# Editing a minibinder against an actinomycete anti-sigma factor antagonist

The binding site on this anti-sigma factor antagonist from Actinomycetes posed a problem of mixed chemistry. Its helices displayed aliphatic side chains beside glycines and serines, while charged and hydroxyl-bearing residues lay nearby. A binder had to cover the nonpolar surface without leaving buried polar groups unpaired.

Target sequence: MNLNVSTHAHHAVVRPEGRLTASGAPRLKQAIKKLIDDGNPRIVVDLAQTEFIDSSGLGALIGGLKAARLAEGDLRLAAASDSVKSVLKLTSLDRVLRDHPTVEAAFGDG

Starting 68-residue minibinder: SFNLFDFLDEVMDKEEFKKNRRKLKRLGRRMIREERREAKEDDEFEYKFSGESFLKWVDEKDKKVKAQ

Predicted starting complex, target first:
Amino acid sequence: MNLNVSTHAHHAVVRPEGRLTASGAPRLKQAIKKLIDDGNPRIVVDLAQTEFIDSSGLGALIGGLKAARLAEGDLRLAAASDSVKSVLKLTSLDRVLRDHPTVEAAFGDG
Amino acid sequence: SFNLFDFLDEVMDKEEFKKNRRKLKRLGRRMIREERREAKEDDEFEYKFSGESFLKWVDEKDKKVKAQ
């Protein structure tokens, strides 16, 4: 799993490429922690290149959400496929991890 | 100290679980299949939220829901 990270004026974007599973989830978790520690607690996880997510990936997302909110930010999702949206809905995690159509929409005008 | 399955128990009520029980089992089996596709040195890399642990959580929740 490749991981692209970019920082912008009011948020950061992390884009996992491939499968968000046991082999990739620690990298995502560490990237989110580093962003927060560096002062970027408003995080978009761009799922446009994410082919699959398992329980390890879900754990990284929820753990990241909690960490971002403790730092007075938030963690939001963008561009999830129908397959990834289905996983979020089946696990009821769509109640706390809302998907947005684009990275730009995730924090709206922010 | 974070536990995904404790969090899932908070957000997923009994009626949603009953509605999605079979789909949740299928998801867990897909998670195991995808893990095996990636597994090369599976004993070196341990994750507490594996596909096997997800299926165990589904089975245990199914028993709790049926007992009520």
């Amino acid at each position: 799993m490749n991981l692209n990270v970019s920082t912008h004026a009011h948020h950061a974007v992390v884009r996992p490429e491939g499968r968000l599973t046991a082999s990739g989830a620690p990298r995502l978790k560490q990237a989110i922690k580093k962003l927060i520690d560096d002062g970027n607690p408003r995080i978009v996880v761009d799922l446009a290149q994410t082919e699959f997510i398992d329980s390890s990936g879900l754990g990284a997302l929820i753990g990241g959400l909690k960490a971002a909110r403790l730092a007075e930010g938030d963690l939001r999702l963008a561009a999830a496929s129908d397959s990834v949206k289905s996983v979020l809905k089946l696990t009821s995690l769509d109640r706390v991890l809302r998907d947005h159509p684009t990275v730009e929409a995730a924090f709206g005008d922010g | 100290s974070f536990n995904l399955f404790d969090f899932l128990d908070e957000v997923m009520d009994k009626e949603e679980f009953k509605k999605n029980r079979r789909k949740l089992k299928r998801l867990g089996r897909r998670m195991i299949r995808e893990e095996r596709r990636e597994a090369k040195e599976d004993d070196e890399f341990e994750y507490k939220f594996s596909g096997e642990s997800f299926l165990k959580w589904v089975d245990e929740k199914d028993k709790k829901v049926k007992a009520q």

All structures and binding outcomes described here were computed, not measured. Each trial applied a set of edits to the incumbent, the best design so far, so its outcome belonged to the whole set.

## Trial 1: D13P/G28A/G51A

D13P/G28A/G51A left predicted affinity about the same, and the starting design remained the incumbent. In a binder loop, P13 rested against target R95, which aspartate had only grazed. A51 in helix 4 gained a backbone hydrogen bond to target S55, while position 28 in helix 2 still had no stable partner. Losses elsewhere, including binder E38's hydrogen bond to target S23, may have offset the gains.

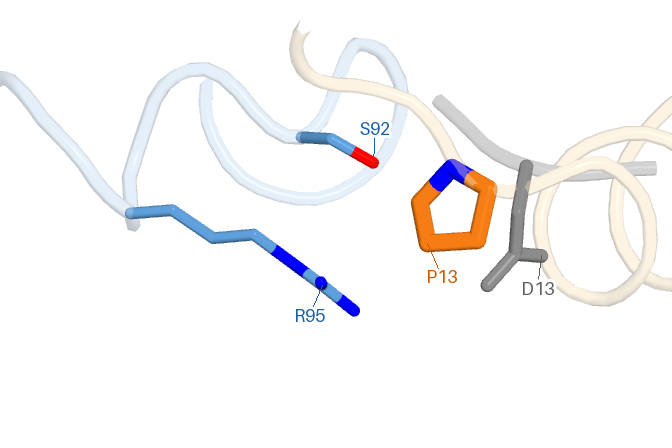
D13P near target S92 and R95, with the old side chain gray, the new one orange and target residues blue. Here and below, any dashes link polar atoms that lie close in one sampled model; the text follows the consensus of the predictions, so the two can differ.

## Trial 2: F2Y/L27A/F45L

F2Y/L27A/F45L was strongly disfavored by the calculation and was discarded. In the incumbent, loop residue F2 lay against target G59, I62 and K66, L27 in helix 2 met target V87, and F45 in helix 3 covered target A22 and P26. The variant could not be placed reliably. Adding a hydroxyl at one nonpolar contact while shrinking other hydrophobic side chains plausibly undermined the fit.

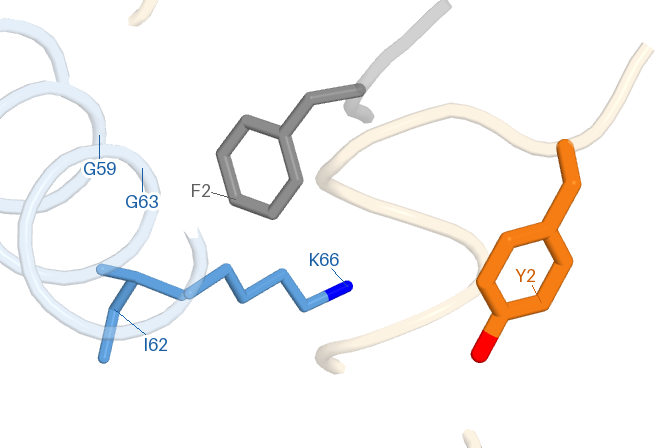
F2Y, with the variant laid onto the incumbent's pose, beside target G59, I62, G63 and K66.

## Trial 3: M12N/E35H/G51T

With M12N/E35H/G51T, predicted affinity fell, and the incumbent stood. Loop residue N12 replaced methionine's packing against target T91 and S92 with hydrogen bonds. H35 removed a helix 2 negative charge near target D54, and T51 only brushed target D54 and S55. Binder M31 and F49 lost contacts with target S55. The new polar bonds may not have repaid the lost packing and the cost of shedding water.

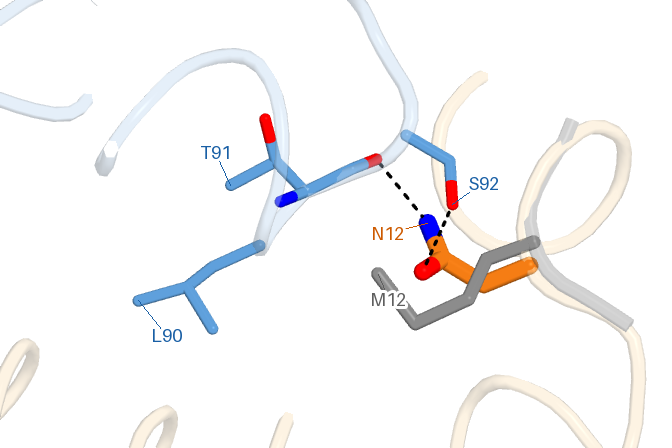
M12N beside target L90, T91 and S92.

## Trial 4: K23E/E46V/F49H

With K23E/E46V/F49H, predicted affinity rose, and the variant became the incumbent. E23 in helix 2 leaned on target L90 as lysine had. In helix 3, position 46 still lacked a stable contact, and H49 gave up phenylalanine's interactions with target S55, S56 and G59. Elsewhere, binder M31 reached target F52 and binder S50 hydrogen-bonded to target S56. Contacts at the edited positions did not explain the gain.

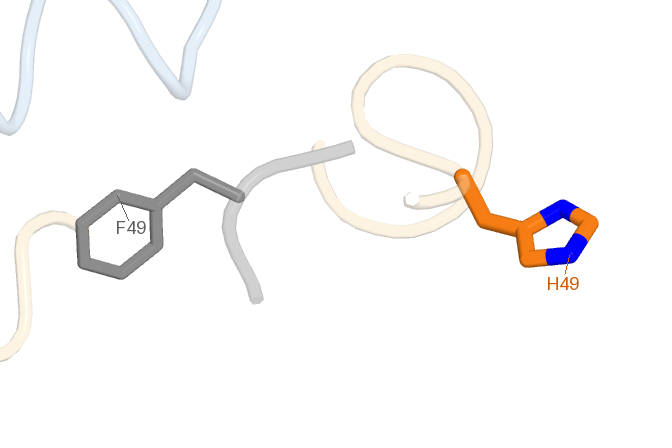
F49H, with the old binder laid onto the new pose and no target residue near enough to draw.

## Trial 5: L8K/F45I/F54I

The modelled interaction got much weaker with L8K/F45I/F54I, which was dropped. L8 in helix 1 had contacted target L93, F45 had met target S23, and F54 in helix 4 had bridged target S55 and T91. No dependable arrangement emerged for the variant. A charge facing leucine and the loss of broad aromatic surfaces were both possible causes.

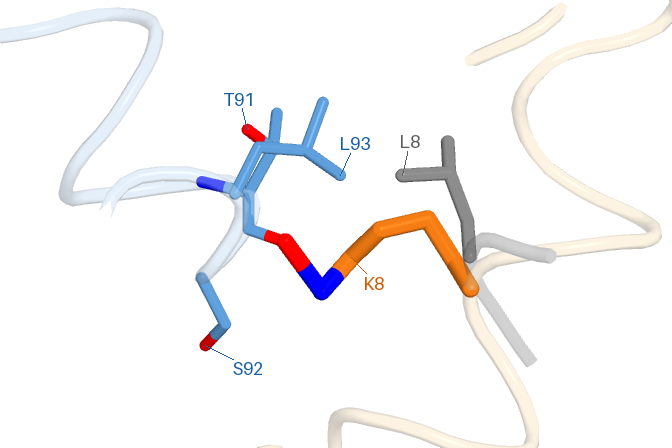
L8K beside target T91, S92 and L93.

## Trial 6: F2L/L4F/L8F

F2L/L4F/L8F made predicted affinity fall sharply and was not kept. L2 lost phenylalanine's hold on target G59, I62 and K66. In helix 1, F4 retained target S55 and G59 but lost L58, and F8 scarcely reached target L93. All the replacements were hydrophobic, which suggested that this patch was sensitive to side-chain shape.

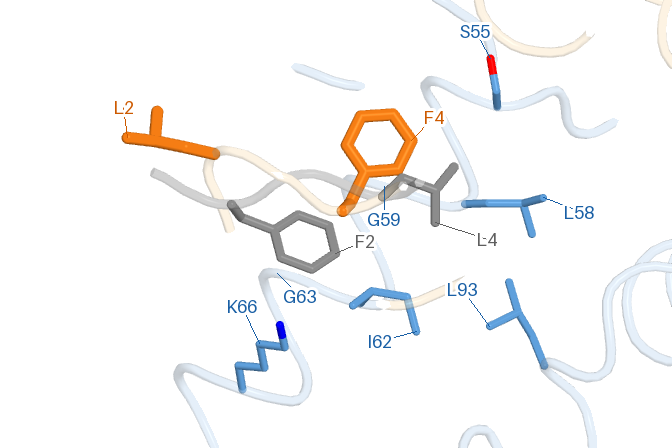
L4F and F2L with target S55, L58, G59, I62, G63, K66 and L93.

## Trial 7: L8P/E16D/E38L

The calculation strongly disfavored L8P/E16D/E38L, leaving the incumbent in place. P8 lost contact with target L93, and proline, which lacks a backbone amide hydrogen, may have distorted helix 1. Loop residue L38 could not reproduce glutamate's hydrogen bonds to target T21 and S23. D16 in helix 2 preserved the salt bridge to target R95, making it a less obvious liability.

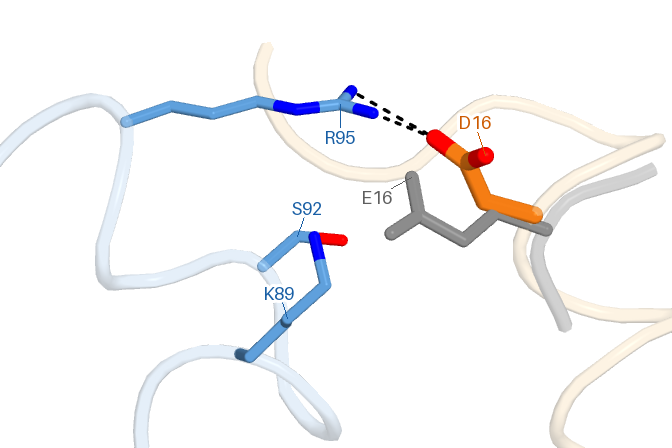
E16D beside target K89, S92 and R95.

## Trial 8: K40V/E41P/Y47K

The calculation favored K40V/E41P/Y47K, and these edits were carried forward. In the binder loop, K40 had lacked a stable partner and E41 had only skimmed target R19. Now V40 and P41 both sat against target A22, with P41 also meeting target S23. Compact nonpolar residues probably suited these small side chains, and proline may have stiffened the loop.

Position 47 in helix 3 had no lasting contact before or after, but its neighbors shifted. In the new incumbent, F45 lay on target K29, G59 and A60, V46 met target A22 and P26, and the H49 backbone bonded to target S55 and S56.

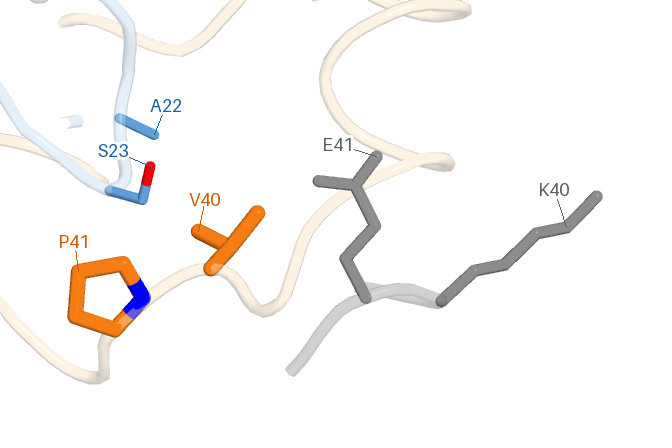
E41P and K40V near target A22 and S23, with the old binder laid onto the new pose.

## Trial 9: V11Y/E16H/V46F

V11Y/E16H/V46F weakened the modelled interaction and was set aside. In helix 1, Y11 contacted target V96 instead of S92. H16 gained hydrogen bonds to the backbone of target K89 and L90 but lost the salt bridge to target R95. F46 traded target P26 for S56. The lost charge pair or the added bulk could have outweighed the new contacts.

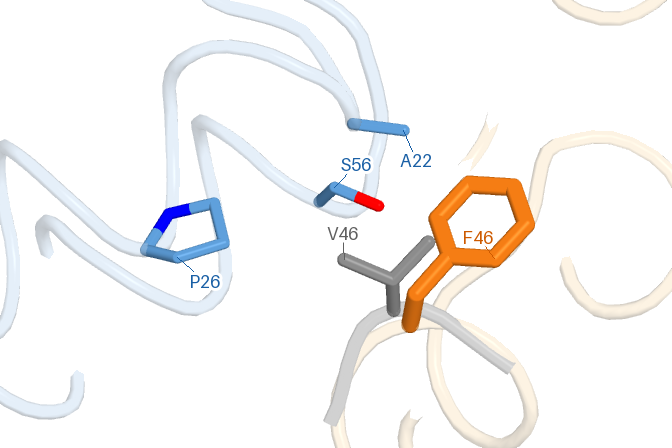
V46F beside target A22, P26 and S56.

## Trial 10: L4T/V46L/H49I

Predicted affinity fell steeply with L4T/V46L/H49I, so the incumbent stayed. L4 had spanned target S55, L58, G59 and I62, whereas the smaller, more polar threonine merely grazed G59 and I62. L46 kept valine's partners, and I49 lay against target S55 and S56 but lost backbone bonding to S56. Poorer filling at position 4 was a likely contributor.

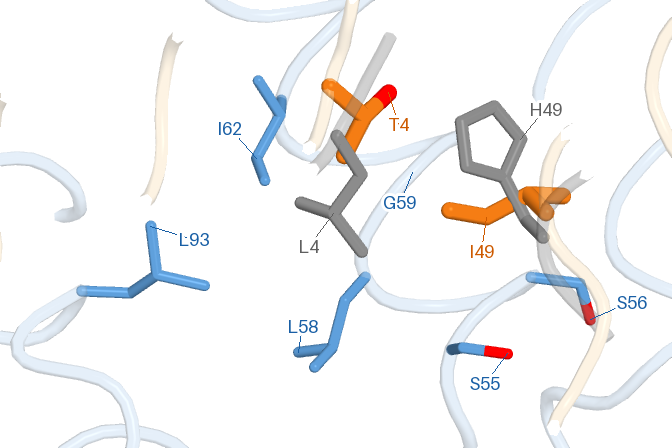
L4T and H49I with target S55, S56, L58, G59, I62 and L93.

## Trial 11: L27F/P41D/H49F

L27F/P41D/H49F was heavily disfavored by the calculation and was not adopted. F27 extended beyond target V87 to F52, D54 and L90, and F49 kept the backbone bonds while adding target G59. However, D41 lost proline's contacts with target A22 and S23, and binder E34 left target F52. Crowding by the larger ring or a loosened loop may have outweighed the extra packing.

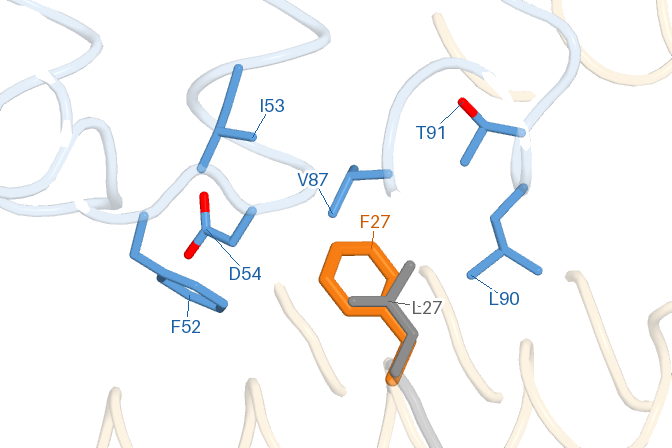
L27F among target F52, I53, D54, V87, L90 and T91.

## Trial 12: F7I/E16F/V46F

After F7I/E16F/V46F, the modelled interaction got weaker, and the incumbent was retained. In helix 1, I7 kept target I62 but no longer reached L93 or V96. F16 contacted target L90 at the expense of polar bonds to target S92 and R95, and F46 again lost target P26. The result echoed trial 9 without separating the effects of positions 16 and 46.

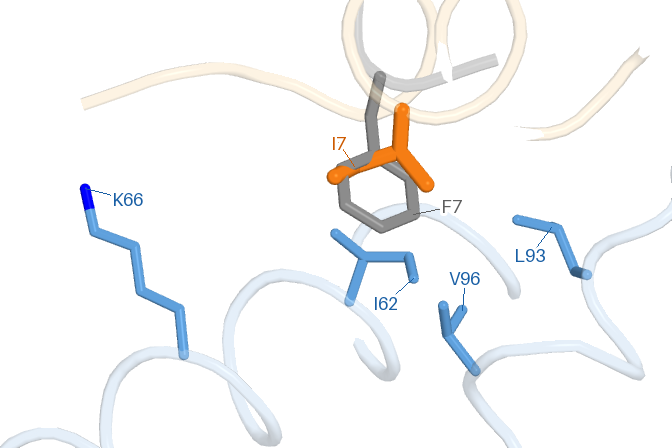
F7I beside target I62, K66, L93 and V96.

## Trial 13: A39P/E44P/K63E

A39P/E44P/K63E produced no appreciable change in predicted affinity and was not carried forward. Loop position 39 only brushed target S23 with either side chain. Positions 44 in helix 3 and 63 in helix 4 made no persistent target contact before or after. Their peripheral placement probably explained the tolerance.

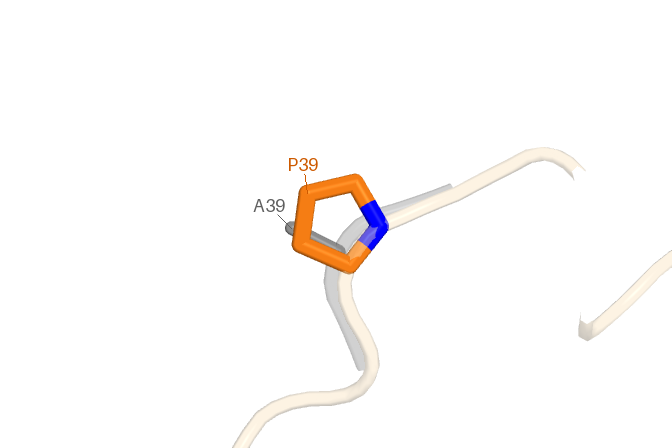
A39P, with no target residue near enough to draw.

## Trial 14: E16D/L27K/G51R

E16D/L27K/G51R greatly weakened the modelled interaction and was discarded. D16 still paired with target R95 but lost the hydrogen bond to target S92. K27 left target V87 for K89 and L90, and R51 lost glycine's faint contact with target S55. Replacing leucine with a positive charge near a target lysine may have unsettled helix 2, where binder R30 and M31 also lost contacts.

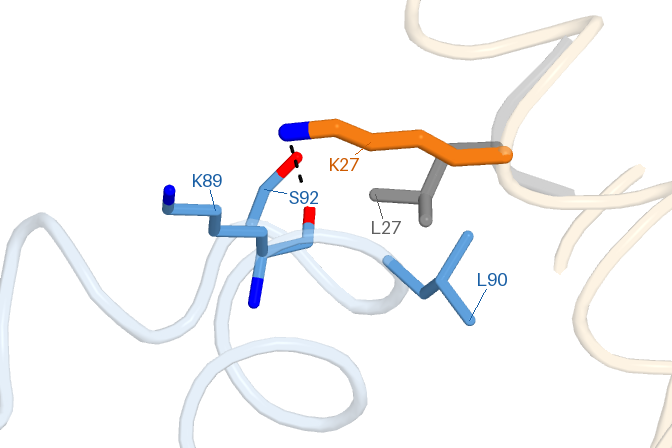
L27K near target K89, L90 and S92, with the old binder laid onto the new pose.

## Trial 15: R30D/P41L/F45M

R30D/P41L/F45M brought a large fall in predicted affinity, and the incumbent stood. In helix 2, the short D30 lost arginine's contact with target F52. L41 kept target S23, but both it and binder V40 let go of target A22. M45 retained target K29 and A60 while exchanging G59 for A25. Reduced coverage of target F52 and A22 was a plausible explanation.

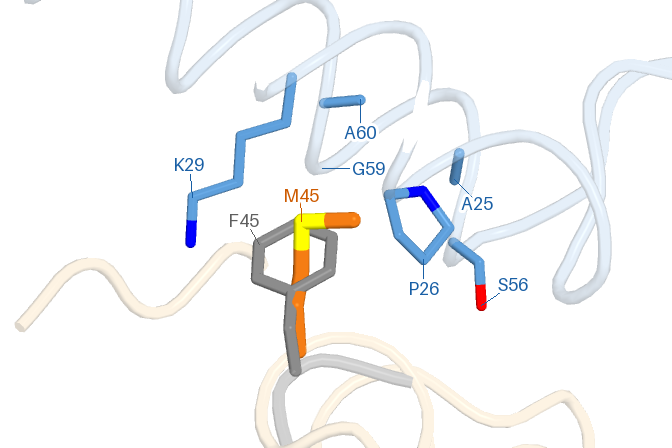
F45M among target A25, P26, K29, S56, G59 and A60.

## Trial 16: F2R/L4N/M31R

F2R/L4N/M31R was strongly disfavored by the calculation and was dropped. F2 and L4 had covered the target helix from S55 to K66, and M31 in helix 2 had rested on target D54 and S55. The variant's placement was too uncertain to assign contacts. Charged and polar groups probably matched the largely nonpolar helical face poorly.

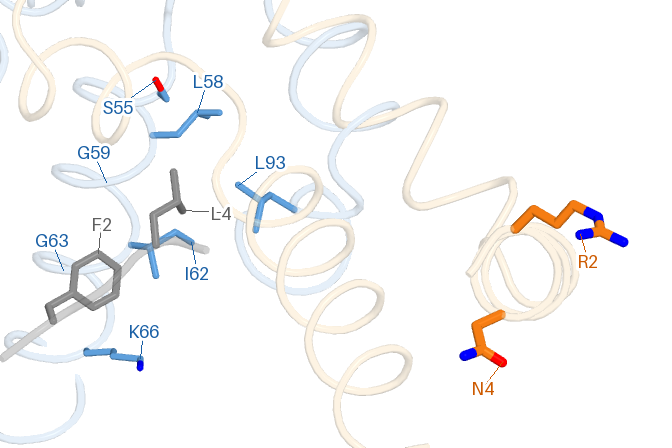
L4N and F2R, with the variant laid onto the incumbent's pose, near target S55, L58, G59, I62, G63, K66 and L93.

## Final design: K23E/K40V/E41P/E46V/Y47K/F49H

The best design arose in trial 8 and included the edits from trial 4. Its predicted affinity was far above that of the start, and its interface was modelled with confidence.

Final sequence: SFNLFDFLDEVMDKEEFKKNRRELKRLGRRMIREERREAVPDDEFVKKHSGESFLKWVDEKDKKVKAQ

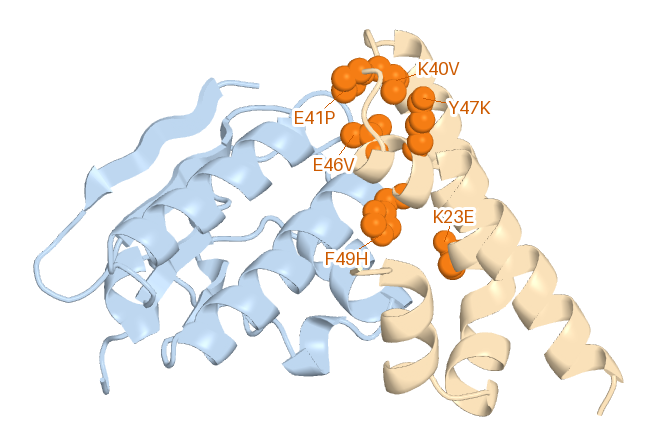
The final complex, with the target pale blue, the binder pale orange and side chains that differ from the start as orange spheres.

## What the predictions favored

Because edits were grouped, preferences at single positions remained inferences. The predictions favored a closely fitted hydrophobic center, with aromatic binder F2 and F7 and aliphatic L4 and L8 over target G59, I62 and L93. They also favored keeping binder L27 against target V87 and the ring of binder F45 beside target K29, G59 and A60. Compact nonpolar binder residues V40, P41 and V46 suited the edge formed by target A22, S23 and P26.

Around this packing, the favored design paired binder E16 with target S92 and R95, binder E38 with target T21 and S23, and the never-edited binder E34 with target R19. Binder H49 engaged target S55 and S56 through its backbone, and the long side chain of binder R30 covered target F52.

The predictions argued against charged or polar residues at the hydrophobic positions, proline at binder position 8, and giving up the salt bridge to target R95. Even hydrophobic replacements at the center appeared only in disfavored designs, suggesting that side chains there needed a matching shape as well as nonpolar character.